Interviewer: The target is a HutD-family protein from Liquorilactobacillus.

Target sequence: MLLKRAENCQTTQWSGGKTTELYIFPEKSSYLEKNFDFRFSFATVDVKLSKFTSLPGYKRILMPLSNSIELNNGKQDTTIQVGNAYEFDGGTPIESKGISTDVNVMLNHEFNGQISLIEEENKVVKTSMDYIGVFNLGSEIELELKNEKLVLFPKDCVIIDNANGENLNVNLNVVGDVKRIILFEVKKGDEAV

Starting binder: MSFFFEFLSEEEKERFERLFMQLYRIVRRMYYEAQANGDPDAEELRELLRIMENLYFMLFGEP

In silico complex, binder last:
Amino acid sequence: MLLKRAENCQTTQWSGGKTTELYIFPEKSSYLEKNFDFRFSFATVDVKLSKFTSLPGYKRILMPLSNSIELNNGKQDTTIQVGNAYEFDGGTPIESKGISTDVNVMLNHEFNGQISLIEEENKVVKTSMDYIGVFNLGSEIELELKNEKLVLFPKDCVIIDNANGENLNVNLNVVGDVKRIILFEVKKGDEAV
Amino acid sequence: MSFFFEFLSEEEKERFERLFMQLYRIVRRMYYEAQANGDPDAEELRELLRIMENLYFMLFGEP
């Protein structure tokens, strides 16, 4: 397991807010070069109207966390409620309305993924996905996997490399009153025929 | 308050971004080479990459 303490995650300021990169794969890839396979991020959007970066060749999955947001792709408006994940084509021009925090996954064509919100005091996550991110937005949690135990403080993240596709039981126990954990999961897809 | 960057044409912005990315890739290559050789300059190059990434997001990046 790769433990990423909140202070060790890179946060960048942009014109409408800030974004924290929780994980990028492969390790030597970069967001700026657009040569990554997938990327987990957490953002604060401080402006009512913003324009998403165009990412041709990527899918995006977005979950707002503090307020609902409205996305416009030039054809339709879609309102995304807090805690609901929404997948869209990263190459399409998108305008966003609403001030909110969010989490996001960017995926190239080789990967599929999902974002889930866990609000339970005790949870066993059963997964066989290839890469799992556990991002704590609540009170301190205890995480156990395969007899390894970790403590995650607020805004800490753990990355689990499961590229061999084993069936995992990730035990999560919240120590405190605020139960808010974001689960990122990605899996390398089947080859297109 | 507008940055001078907002006064550039779309073509000028695209040219600036292309040149910026050329420089960024050079610095990344230097960083990984320095890191592989145990060169103490690797730490300064990592900080330079952080600065360049912040500047990129200030000029071009959105959520």

Designer: Every structure here, and every verdict on whether an edit strengthens, weakens or maintains binding, comes from computation rather than measurement.

Interviewer: What happens with glutamine in place of the binder's Arg25, glutamate in place of Arg28 and isoleucine in place of Met58?

Designer: Both arginines, on helix 2, meet target Glu33. Arg28 forms a salt bridge with it and hydrogen-bonds to the backbone of target Lys28 and Ser29. Met58, on helix 3, grazes target Gln13 and Trp14. Computed binding goes down, and the binder cannot be placed reliably. Swapping positive charge for negative near Glu33 is a plausible cause, though the edits are not separated.

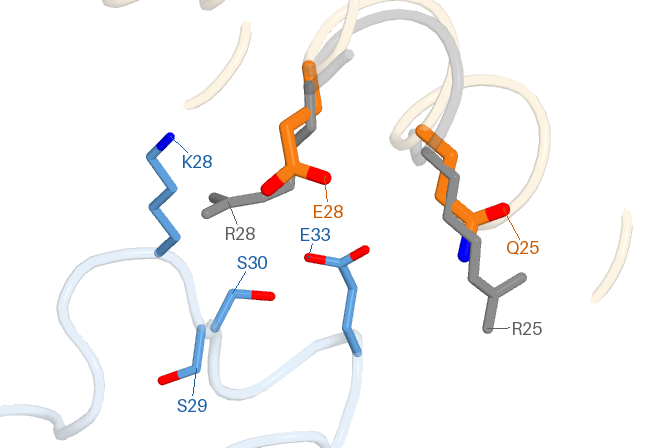
Glutamate at 28 and glutamine at 25 near target Lys28, Ser29, Ser30 and Glu33, with old side chains gray, new ones orange and target residues blue. Each close-up shows one of several predicted models, with close polar atoms joined by dashes; the text counts only contacts that most of the models share.

Interviewer: And serine in place of Phe57?

Designer: That helix 3 ring lies against target Thr12, Tyr31 and Leu32. The variant comes out ahead in the prediction and becomes the template, the design that further edits build on. Serine only brushes target Thr12, Gln13 and Trp14, so added contact does not explain the gain. Perhaps a small residue lets the helix settle better.

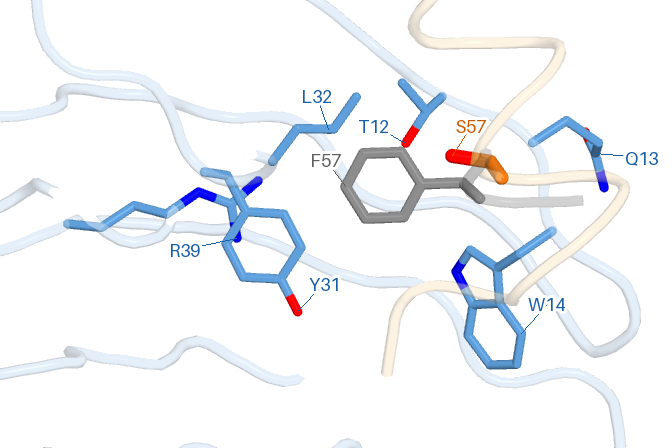
Serine at 57 with target Thr12, Gln13, Trp14, Tyr31 and Leu32.

Interviewer: What about histidine in place of Pro63?

Designer: Proline ends the binder's tail, touching target Trp14 and Phe52 and making a backbone hydrogen bond to target Arg60. Predicted binding is improved, and the edit is kept. Histidine retains those contacts, reaches target Val45, hydrogen-bonds to Ser50 and Asp102, and pairs its backbone with Lys51 and Thr53. Its polar ring seems to suit a site offering both aromatic surface and hydrogen-bond partners.

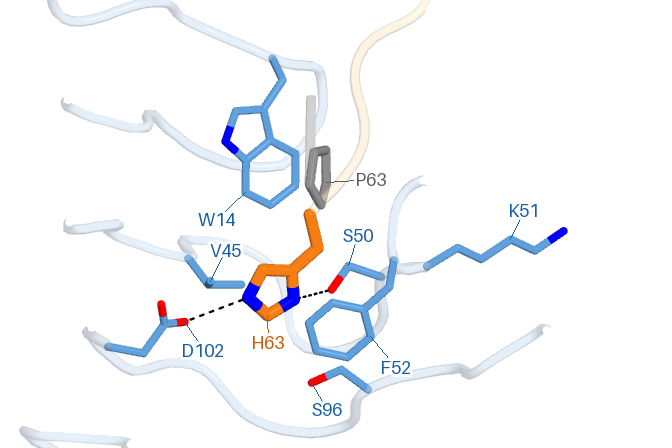
Histidine at 63 among target Trp14, Val45, Ser50, Phe52 and Asp102.

Interviewer: Aspartate in place of Tyr56?

Designer: This helix 3 tyrosine rests on target Leu32. Computed binding goes down sharply, so the template stands. No dependable arrangement of the complex emerges, but a short, charged side chain is probably a poor cover for leucine.

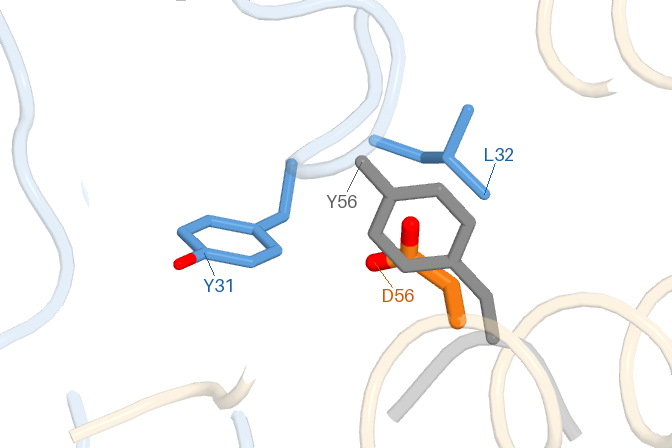
Aspartate at 56 with target Tyr31 and Leu32.

Interviewer: How about phenylalanine in place of Tyr32, with lysine in place of Asn54?

Designer: Binder Tyr32, on helix 2, contacts target Lys28. Asn54, on helix 3, touches target Thr12 and hydrogen-bonds to the Gln13 backbone. The pair comes out behind in the prediction. Phenylalanine still meets Lys28, while the new lysine merely skims target residues 11 to 13. The missing hydrogen bond is the likelier cause, though neither edit appears alone.

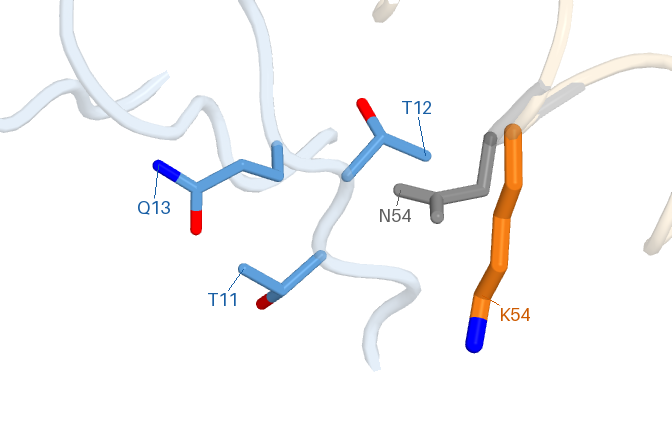
Lysine at 54 beside target Thr11, Thr12 and Gln13.

Interviewer: Threonine in place of Glu53?

Designer: In the template, this helix 3 glutamate leans on target Leu32. Predicted binding is essentially unchanged, and the edit is not adopted. Threonine touches target Leu32 and Thr12, while binder residues 57 and 58 gain contact with target Trp14. The negative charge appears dispensable.

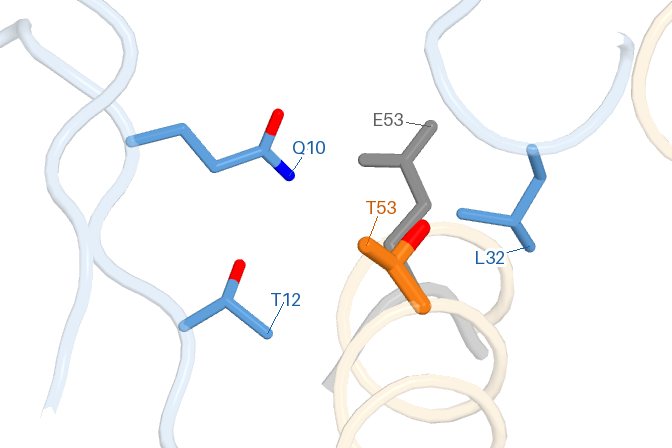
Threonine at 53 near target Gln10, Thr12 and Leu32.

Interviewer: What of histidine in place of Tyr56, plus leucine in place of Glu62?

Designer: Tyr56 covers target Leu32. Glu62, in the tail, touches target Lys51 and makes a backbone hydrogen bond to Thr53. Together the edits are predicted to stabilize the complex, and both enter the template. Histidine keeps a ring on Leu32, as aspartate could not. Leucine lies along target Lys51, Phe52 and Thr53, and binder Ser57 now sits against target Thr12. Added nonpolar contact may help, but the credit cannot be divided.

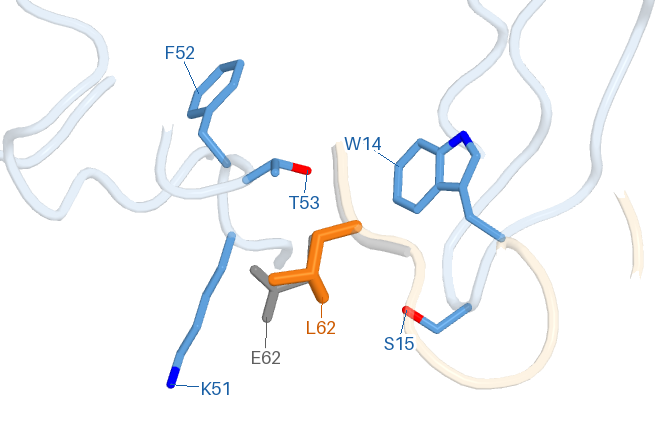
Leucine at 62 near target Trp14, Lys51, Phe52 and Thr53.

Interviewer: Take serine in place of Met1, lysine in place of Arg25 and aspartate in place of Leu62.

Designer: Met1 has no lasting contact, Arg25 meets target Glu33, and Leu62 has the contacts just described. Computed binding goes up, and all three carry forward. Ser1 remains free, and Lys25 still meets Glu33. Asp62 faces a different patch, forming a salt bridge with target Arg39, hydrogen-bonding to Thr12, Thr19 and Thr53, and touching Tyr31. Binder Ser57 also gains a hydrogen bond to Thr12. This polar network plausibly outweighs the loss of His63's backbone pairing with target Lys51, although no edit is isolated.

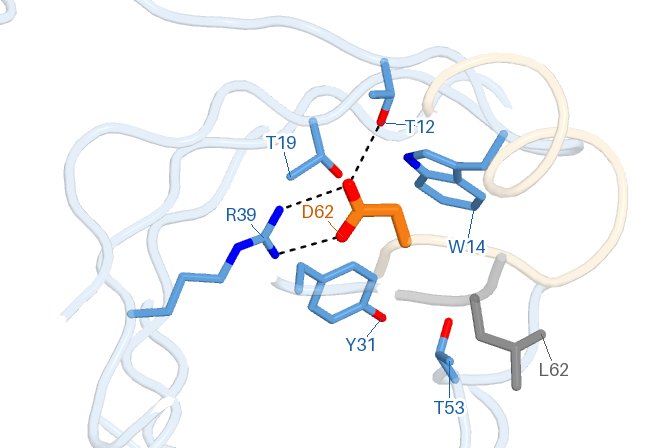
Aspartate at 62 with target Thr12, Thr19, Tyr31, Arg39 and Thr53, the old binder laid onto the new pose.

Interviewer: What about phenylalanine in place of Ser57 and glutamine in place of His63?

Designer: Ser57 now hydrogen-bonds to target Thr12 and the Gln13 backbone, while His63 nestles among target Trp14, Val45 and Phe52 and bonds to Asp102. Predicted binding is greatly reduced. Phenylalanine regains its original contacts, but glutamine keeps only Trp14, and binder Asn54, Met58 and Asp62 each lose a hydrogen bond. Both edits probably contribute, since each removes a residue that helped on its own.

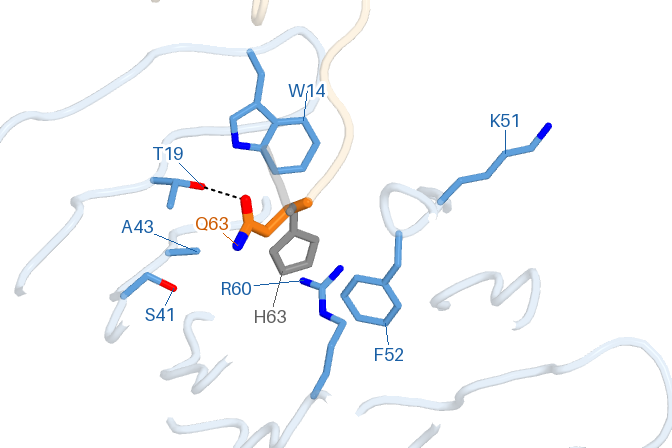
Glutamine at 63 near target Trp14, Lys51, Phe52 and Arg60.

Interviewer: Glutamine in place of Lys25, proline in place of Arg28 and asparagine in place of Ser57?

Designer: The first two engage target Glu33, and serine bonds to target Thr12 and Gln13. This variant falls far behind in the prediction, with no trustworthy placement of the binder. Proline cannot form the salt bridge and tends to break helices, but any of the three could matter.

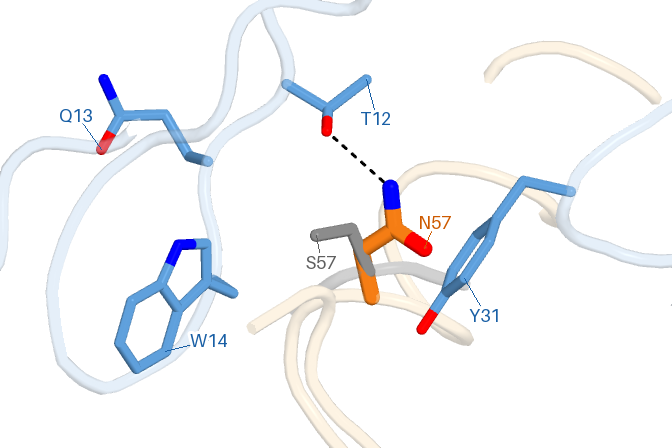
Asparagine at 57 with target Thr12, Gln13, Trp14 and Tyr31.

Interviewer: And glutamate in place of Tyr24, lysine in place of Glu53 and leucine in place of Phe60?

Designer: Tyr24, on helix 2, spans target Leu32 and Glu33. Glu53 touches Leu32, and Phe60 grazes target Thr53. The set is predicted to destabilize the complex severely. Leucine changes little, and Lys53 finds a salt bridge with target Glu21, but Glu24 brings negative charge close to Glu33, and binder Asp62 loses its bond to target Thr12. Repulsion and the lost ring are reasonable suspects.

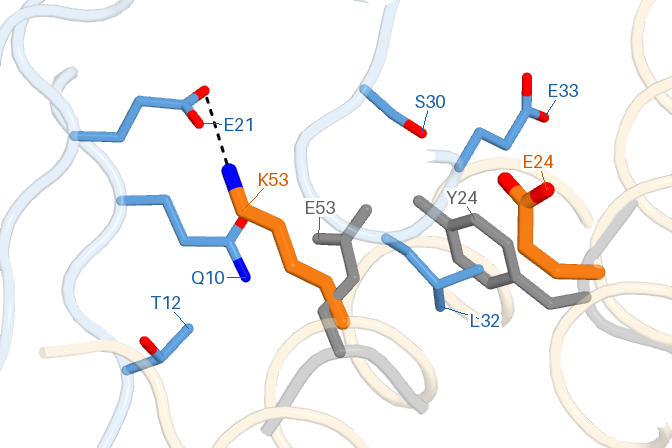
Lysine at 53 and glutamate at 24 with target Gln10, Thr12, Glu21, Leu32 and Glu33.

Interviewer: Methionine in place of Arg50, with arginine in place of Ser57?

Designer: Arg50 only just reaches target Gln10, and Ser57 holds target Thr12 and Gln13. Computed binding goes down steeply. Methionine makes no consistent contact. Arg57 still bonds to Thr12 but approaches the similarly positive target Arg39, and binder Met21 and Lys25 lose target Glu33. Bulk and charge at 57 may be shifting the binder.

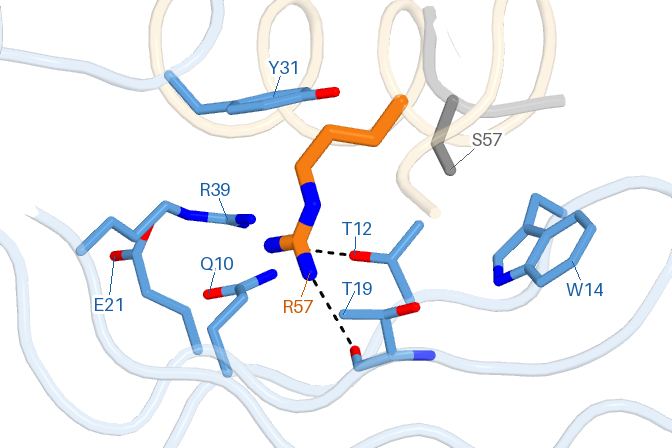
Arginine at 57 near target Thr12, Trp14, Tyr31 and Arg39.

Interviewer: Valine in place of Phe20 and leucine in place of Met58?

Designer: Phe20, on helix 2, brushes target Leu32. Met58 meets target Gln13 through both side contact and a backbone hydrogen bond. Predicted binding is reduced. Valine still brushes Leu32, leucine keeps only the backbone bond, and binder Glu53 leaves Leu32. A looser fit could follow from either edit.

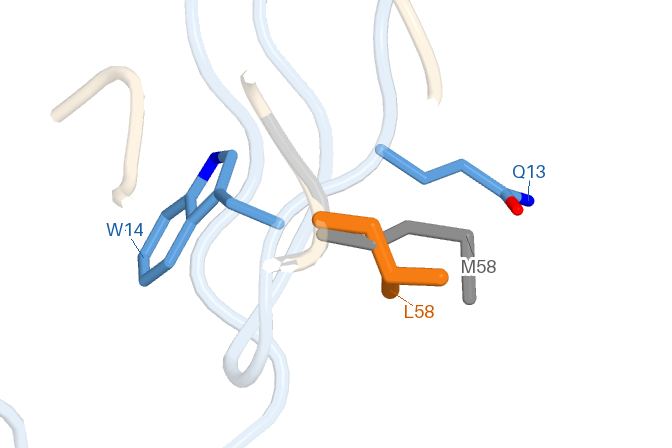
Leucine at 58 beside target Gln13 and Trp14.

Interviewer: Valine in place of Ser57?

Designer: Serine supplies those hydrogen bonds to target Thr12 and Gln13. The variant comes out far behind in the prediction. Valine touches target Thr12 and Trp14 but makes neither bond, and binder Met21 and Lys25 again lose target Glu33. The site apparently wants a side chain both small and polar.

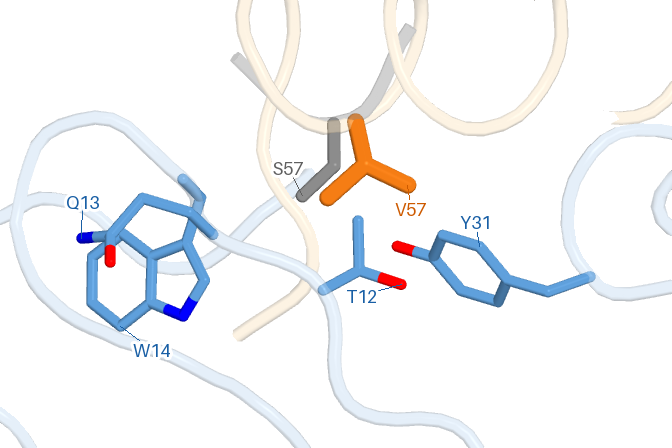
Valine at 57 with target Thr12, Gln13, Trp14 and Tyr31.

Interviewer: Arginine in place of Tyr24?

Designer: The tyrosine lies across target Leu32 and Glu33. Computed binding goes down by a wide margin. Arginine keeps both contacts and even forms a salt bridge with Glu33, but binder Lys25 loses Glu33, Arg28 loses its bond to target Ser29, and Tyr32 leaves target Lys28. With both charges faring badly at 24, the ring itself seems important.

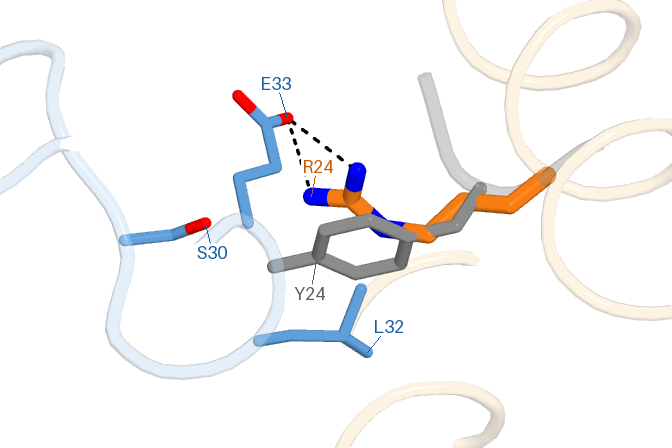
Arginine at 24 near target Ser30, Leu32 and Glu33.

Interviewer: Which design is best overall?

Designer: The template carrying Ser1, Lys25, His56, Ser57, Asp62 and His63. Its predicted binding is greatly improved over the start, and its interface is modelled with confidence.

Final binder: SSFFFEFLSEEEKERFERLFMQLYKIVRRMYYEAQANGDPDAEELRELLRIMENLHSMLFGDH

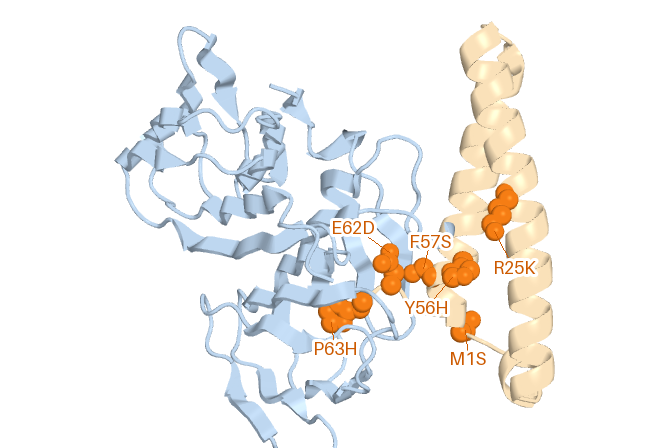
The final complex, with the target pale blue, the binder pale orange and side chains that differ from the start as orange spheres.

Interviewer: So what does this target want from a binder?

Designer: The predictions favor surrounding target Leu32 with binder Met21, Tyr24 and a ring at 56, and meeting target Glu33 with positive residues at 25 and 28. Along target Thr12 and Gln13, they favor a small hydroxyl at 57, flanked by Asn54 and Met58. In the tail, they favor aspartate at 62 facing target Arg39, and histidine at 63 against target Trp14, Phe52 and Asp102. Position 53 tolerates threonine. They disfavor charge at 24, aspartate at 56, anything tried at 57 that is larger than serine and, less certainly, losing Arg28.